# Nanobody variants against an Actinomadura envelope stress response protein

The target was an Asp23/Gls24 family envelope stress response protein from Actinomadura.

Target sequence: MTGPAHADEAERIAEAALACPDVPALTAGPHARIVTYRVGLPLPGVAVHPDRIEVGIVARRARPFAETAEDVRRRLRPLARDLPIDIMIGDVE

Starting nanobody, numbered sequentially along the chain: QLQLVESGGGLVQAGGSMRLSCAASRNISKDLVGWHRQAPGKQRELVAKIIVGETNYADSVKGRFTISRDNTKNTVYLQMNSLKVEDTAVYYCAAFDYFTGERYWGQGTQVTVSS

Backbone model:
């Protein structure tokens, strides 16, 4: 689904998502599908598709999850070109 | 693969200061590192985190707590000032290694604030 050509883009996306309040970690999801493959180890929690960008997050219970997801989407918007950004909340704490 | 060792906890009077340290067994300059706390009867909560120079704080500690990183020592600090009895908790250091997707936790250090 995703390939090595997007590795630098995916790393920038991961760092921006992790900088958001109430996001202590990323997750590849329950089926480990939100992944960008690189030379070496995969980067879990970000998948760059031809038609969208998918990010899996762990969300804190500090506020409504929709607010956390919207903050992540907003911070990622400048990094995501014209592509839609799908935020999956794959775990909570 | 990653060991985190907390230190610096103990007993302190309200209004006092304390600095917690989290020493890592490898370079963590690109990891997300956070301090969490768990007070008796409460859920564990993230109080401060740092990634690539950006920091976030829980509202209850803003202006009183400061997270910082010394990359030459692979250590992250939590400076806690103007401590209140409600800051009493076990404090845990956690790191998220986004290259592997693994979360790592220290064993916790007790902070007790007396009035």
């Amino acid at each position: 689904m995703t390939g090595p050509a997007h590795a630098d883009e995916a790393e920038r996306i991961a760092e921006a998502a992790l900088a958001c309040p109430d996001v202590p970690a990323l997750t590849a999801g329950p089926h480990a599908r939100i992944v960008t493959y690189r030379v070496g180890l995969p980067l879990p929690g970000v998948a760059v598709h031809p038609d969208r960008i998918e990010v899996g997050i762990v969300a804190r219970r500090a506020r409504p999850f929709a607010e956390t997801a919207e903050d992540v989407r907003r911070r990622l918007r400048p990094l995501a070109r014209d592509l839609p950004i799908d935020i999956m909340i794959g775990d909570v704490e | 693969q990653l060991q985190l060792v907390e230190s610096g906890g103990g007993l302190v009077q309200a209004g006092g200061s304390m600095r917690l340290s989290c020493a890592a067994s490898r370079n963590i300059s690109k990891d997300l590192v956070g301090w969490h706390r768990q007070a008796p009867g409460k859920q564990r909560e993230l109080v401060a985190k740092i990634i690539v120079g950006e920091t976030n704080y829980a509202d209850s500690v803003k202006g009183r707590f400061t997270i910082s990183r010394d990359n030459t020592k692979n250590t992250v600090y939590l400076q806690m000032n103007s401590l209140k009895v409600e800051d009493t908790a076990v404090y845990y250091c956690a790191a998220f290694d986004y290259f592997t997707g693994e979360r790592y936790w220290g064993q916790g250090t007790q902070v007790t604030v007396s009035s």

The structures and outcomes described here were all computed, and no affinity measurement supports them.

## CDR3 and the target's loops

Mutating tyrosine 98 to isoleucine in CDR3 gave a large predicted gain. The tyrosine had lain against the target's Ala14, Glu15, Leu18 and Leu43 and hydrogen-bonded to Glu15, whereas the isoleucine only grazed this area. The binder's neighboring Phe99, however, gained a contact with target Glu11. Removing the bulky ring may have let the loop settle more comfortably, since the isoleucine's own contacts did not explain the gain. The mutation was carried forward.

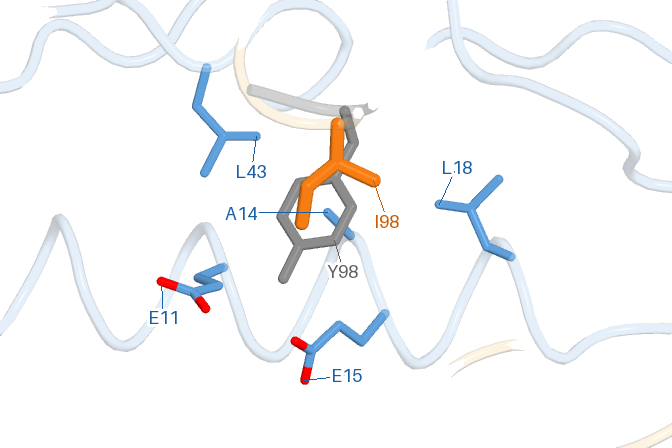
Tyrosine 98 to isoleucine, with the old side chain in gray, the new one in orange, and target residues Glu11, Ala14, Glu15, Leu18 and Leu43 in blue. Here and below, any dashes link polar atoms that lie close in one sampled model; the text follows the consensus of the predictions, so the two can differ.

With glycine 101 changed to leucine, also in CDR3, the design ranked better. Glycine had only brushed the target's Pro44, while leucine rested against Leu26, Thr27 and Pro44, probably filling space between two loop segments. Elsewhere, the binder's Arg103 traded its packing against target Ala25 for a hydrogen bond to the Pro24 backbone, and framework Leu46 lost contact with target Arg60. This design, carrying Ile98 and Leu101, became the best so far.

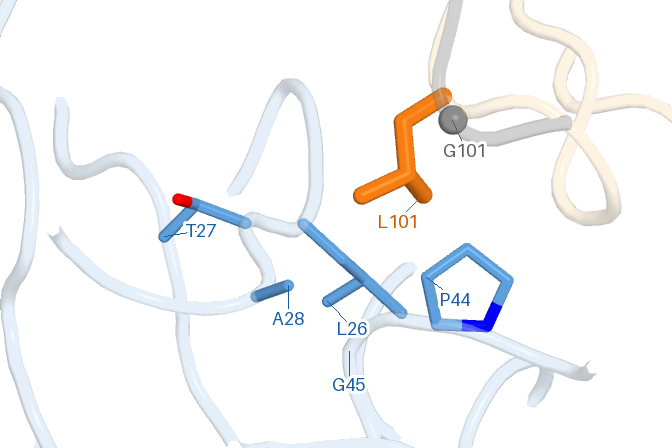
Glycine 101 to leucine, beside target Leu26, Thr27, Ala28, Pro44 and Gly45.

## CDR1 and the acidic face of the helix

Changing lysine 30 to glutamine in CDR1 brought a large predicted loss. In the best design so far, the lysine formed salt bridges with Glu11 and Glu15 on a target helix. Glutamine can hydrogen-bond but has no charge to offer these carboxylates, which may be why the variant could not be placed reliably on the target. Lys30 stayed.

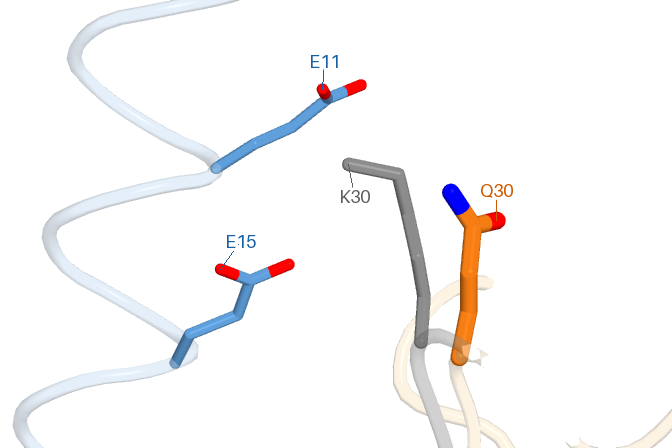
Lysine 30 to glutamine, with target Glu11 and Glu15.

## CDR3 around the target's Leu26

The design with phenylalanine 96 mutated to tyrosine ranked worse and was set aside. The phenylalanine had sat against the target's Leu18, Ala25 and Leu26. Tyrosine kept the first two contacts but exchanged packing against Leu26 for a hydrogen bond to its backbone. The binder's Lys30 and Ile98 gained packing against target Glu11 and Leu18, respectively, while its Phe99 lost Glu11 and its Leu101 lost Leu26 and Thr27. Accommodating the hydroxyl seemed to cost more than the new bond returned.

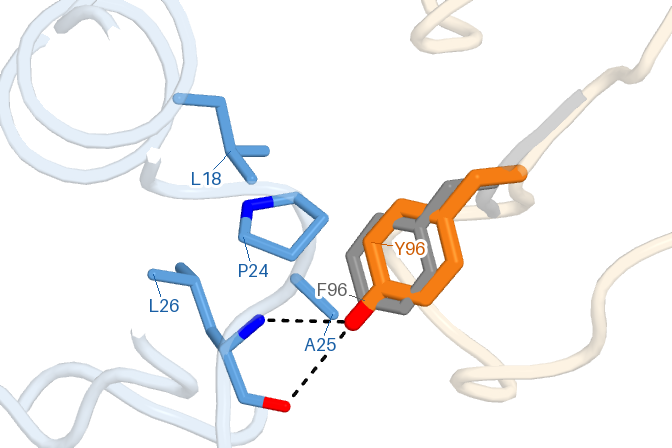
Phenylalanine 96 to tyrosine, with target Leu18, Pro24, Ala25 and Leu26.

For leucine 101 to phenylalanine, the predicted effect was strongly negative. Leucine had fitted against the target's Leu26, Thr27 and Pro44, but no dependable complex emerged with the ring in its place. Both side chains are hydrophobic, so size or shape was the likely problem, and the leucine was retained.

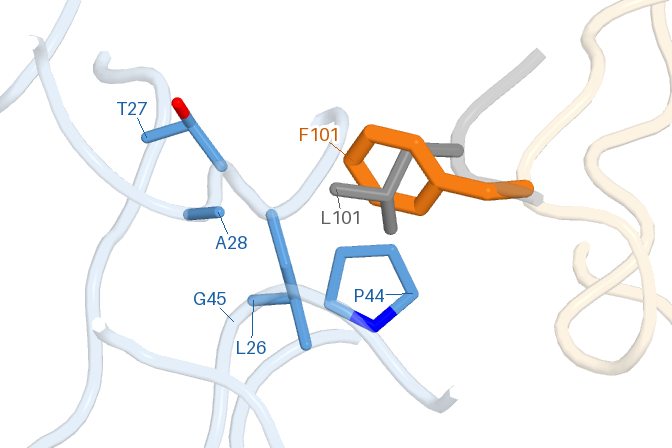
Leucine 101 to phenylalanine, near target Leu26, Thr27 and Pro44.

Mutating phenylalanine 96 to valine was expected to hurt badly. The model offered no trustworthy arrangement from which to read new contacts. Valine is nonpolar but short, and probably could not span the target's Leu18, Ala25 and Leu26 as the ring had. It was not kept.

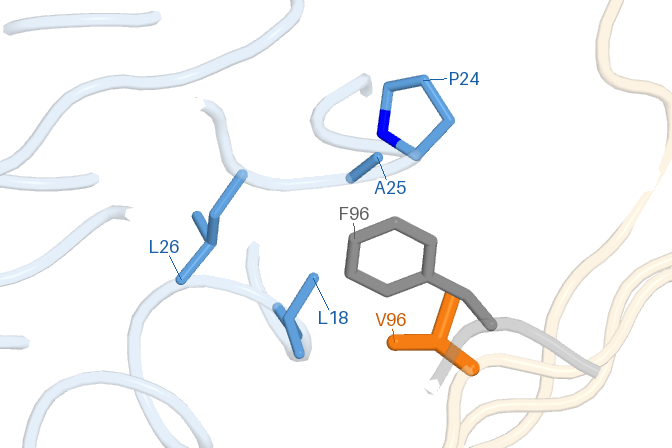
Phenylalanine 96 to valine, beside target Leu18, Pro24, Ala25 and Leu26.

## CDR2 and the backbone at the helix end

With lysine 49 mutated to proline in CDR2, the design ranked far worse. The lysine had hydrogen-bonded to the backbone of target Leu18, Cys20 and Val23, where the helix gives way to a loop. Exposed carbonyls at a helix end suit an ammonium group well. Proline cannot donate such bonds and may also have distorted the binder's own backbone. The variant's placement was uncertain, and Lys49 remained.

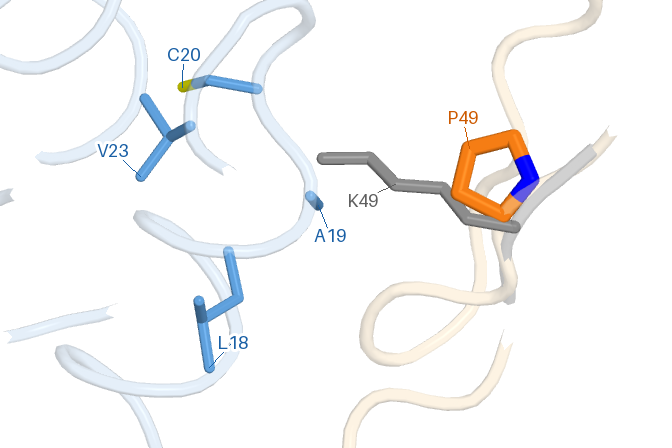
Lysine 49 to proline, overlaid on the earlier design's pose, with target Leu18, Ala19, Cys20 and Val23.

## Nonpolar and charged contacts of CDR3

A large predicted loss followed the mutation of phenylalanine 99 to leucine. The ring had reached the target's Glu11, Arg38 and Leu43, whereas leucine made only glancing contact with these and with Pro42 and Pro44. A broad, flat ring can lie along the carbon portions of charged side chains, and the smaller leucine apparently could not cover that surface. Phe99 was kept.

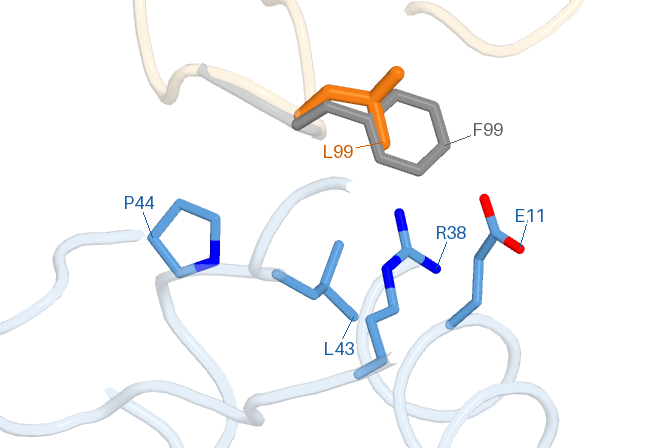
Phenylalanine 99 to leucine, among target Glu11, Arg38, Leu43 and Pro44.

The design carrying phenylalanine 96 to asparagine ranked far worse and was dropped. Asparagine hydrogen-bonded to the target's Pro24 backbone but gave up the ring's packing against Leu18, Ala25 and Leu26. Although the binder's Ile98 gained contact with Leu18, its Leu32 lost Leu18, its Leu101 lost Thr27, and its Arg103 lost the bond to Pro24. Together with tyrosine and valine, this suggested that position 96 needed a side chain both large and wholly nonpolar.

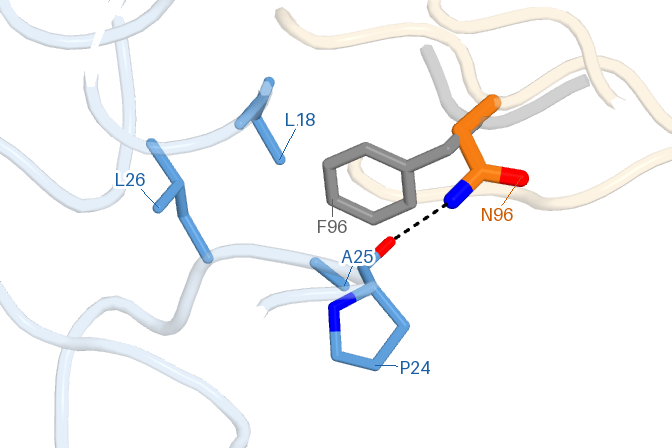
Phenylalanine 96 to asparagine, with target Leu18, Pro24, Ala25 and Leu26.

Changing arginine 103 to valine had a strongly negative predicted effect. Arginine had combined a hydrogen bond to the target's Pro24 backbone with a salt bridge to Glu93. Valine can make neither, and the variant, which had no well-defined binding mode, was discarded.

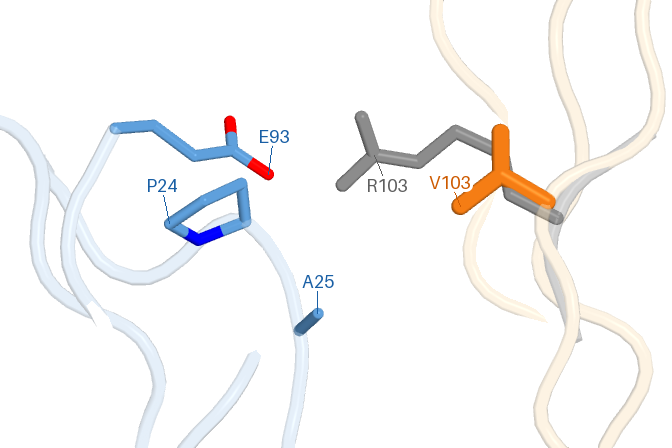
Arginine 103 to valine, superimposed on the earlier design's pose, with target Pro24, Ala25 and Glu93.

When phenylalanine 99 was mutated to aspartate, the design ranked far worse, so the ring stayed. No reliable complex was predicted. Aspartate presumably lost the packing against target Glu11, Arg38 and Leu43 while bringing a negative charge near Glu11, and any attraction to Arg38 seemed insufficient to compensate.

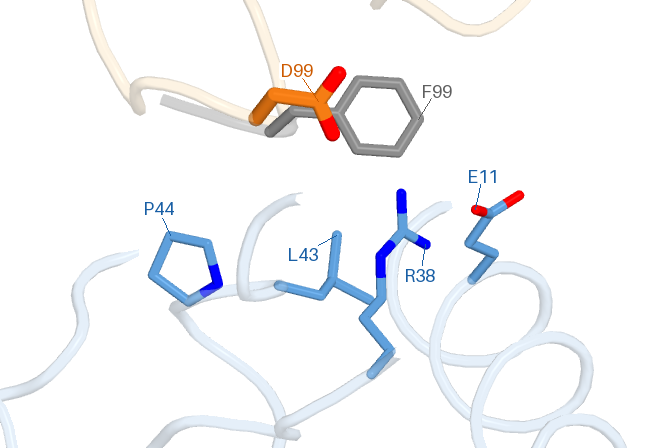
Phenylalanine 99 to aspartate, laid onto the earlier design's pose, with target Glu11, Arg38, Leu43 and Pro44.

## Along the target's helix

Mutating lysine 30 to isoleucine produced a large predicted loss and was not carried forward. A hydrocarbon side chain could not replace the salt bridges to target Glu11 and Glu15, and the binder's position became uncertain. With polar glutamine and nonpolar isoleucine both faring poorly, the positive charge looked like the important feature.

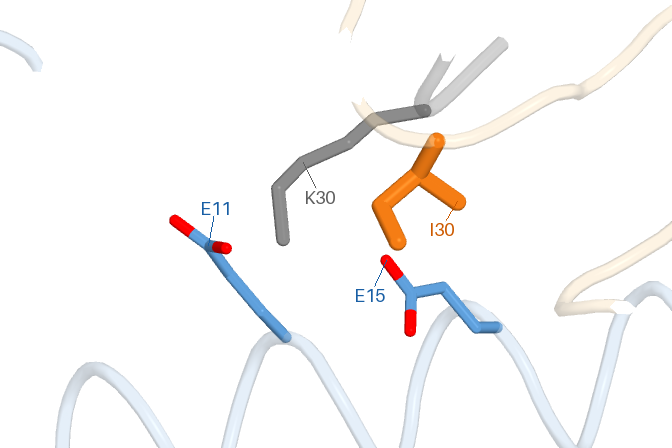
Lysine 30 to isoleucine, overlaid on the earlier design's pose, with target Glu11 and Glu15.

Isoleucine 98 to histidine was expected to hurt severely. Isoleucine had only skimmed the target's Leu18, Leu43 and Pro44, yet replacing it left no convincing model of the complex. Histidine and the original tyrosine both carry rings with polar groups, so this spot may prefer a compact aliphatic residue. Ile98 remained.

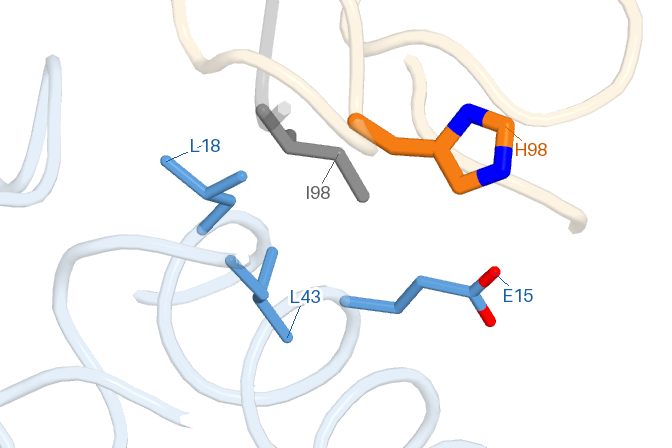
Isoleucine 98 to histidine, near target Glu15, Leu18 and Leu43.

In CDR2, mutating isoleucine 51 to tyrosine made the design rank far worse. Isoleucine had nestled against Glu15, Leu18 and Ala19 of the target helix, probably leaving too little room for a long aromatic side chain. The variant could not be positioned with confidence, and Ile51 was retained.

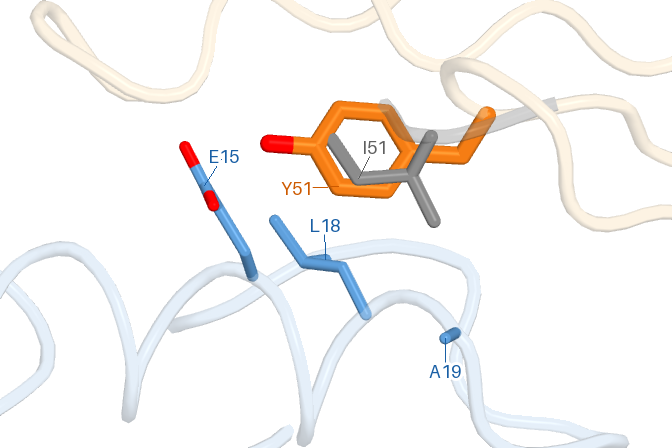
Isoleucine 51 to tyrosine, with target Glu15, Leu18 and Ala19.

## Around the target's Glu93 and Arg75

For arginine 103 to threonine, the predicted loss was large. Threonine can hydrogen-bond, but it is uncharged and was probably too short to reach the target's Pro24 backbone or Glu93. Its contacts could not be modelled reliably, and the design was set aside.

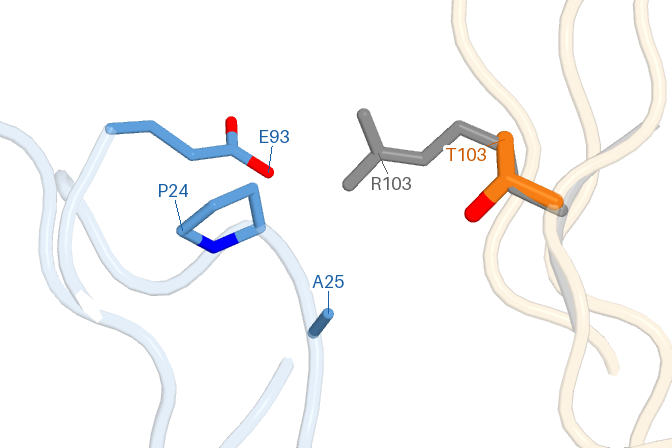
Arginine 103 to threonine, laid onto the earlier design's pose, with target Pro24, Ala25 and Glu93.

The mutation of arginine 103 to leucine ranked far worse too, again with no credible placement on the target. Extra nonpolar bulk apparently could not stand in for the bonds to Pro24 and Glu93. Like valine and threonine, leucine lacked arginine's reach and charge, so Arg103 stayed.

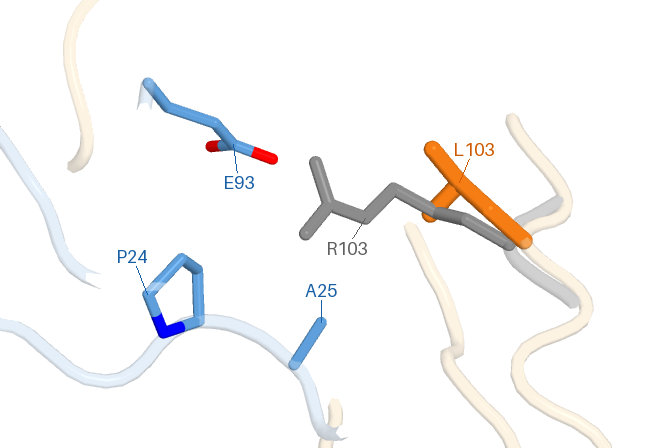
Arginine 103 to leucine, superimposed on the earlier design's pose, with target Pro24, Ala25 and Glu93.

Changing glutamate 54 to valine in CDR2 gave a predicted gain and was kept. Glutamate had touched the target's Ala19 and formed a salt bridge with Arg75, while valine retained only the Ala19 contact. The contacts alone did not explain the improvement. Possibly the salt bridge did little to repay the cost of desolvating the carboxylate, and a small nonpolar group suited the alanine better.

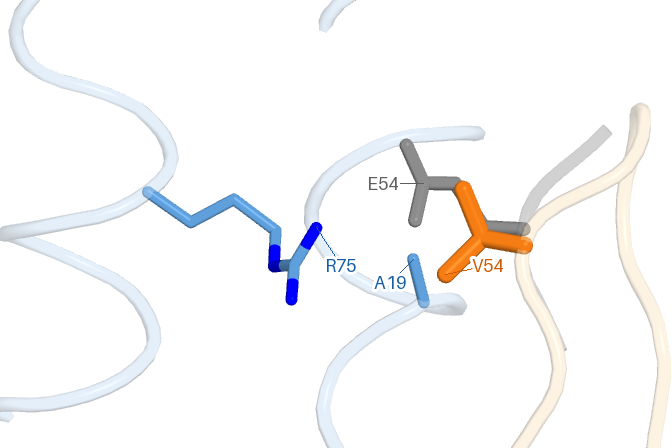
Glutamate 54 to valine, with target Ala19 and Arg75.

## The interface as a whole

The best design overall combined tyrosine 98 to isoleucine, glycine 101 to leucine and glutamate 54 to valine. It ranked far better than the start, and its interface was predicted with confidence.

Final sequence: QLQLVESGGGLVQAGGSMRLSCAASRNISKDLVGWHRQAPGKQRELVAKIIVGVTNYADSVKGRFTISRDNTKNTVYLQMNSLKVEDTAVYYCAAFDIFTLERYWGQGTQVTVSS

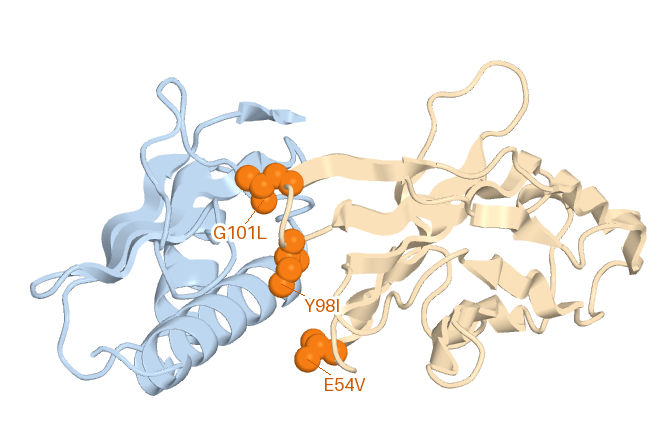
The final complex, with the target in pale blue, the binder in pale orange, and the side chains that differ from the start as orange spheres.

The predictions favored a nonpolar center around the target's Leu18, covered by the binder's Leu32, Ile51 and Phe96. Around it, they preferred an aromatic ring at binder position 99 against target Glu11 and Leu43, a leucine at 101 against Leu26, Thr27 and Pro44, and compact aliphatic residues at 54 and 98. They also favored long, positively charged side chains on the binder: Lys30 for target Glu11, Lys49 for the backbone at the helix end, and Arg103 for the Pro24 backbone and Glu93.

The changes to avoid, by these predictions, were removing those positive charges, shrinking either phenylalanine or making it polar, and placing rings at 51, 98 or 101. A hydrogen bond or salt bridge did not by itself earn a better rank, as positions 96, 98 and 54 showed.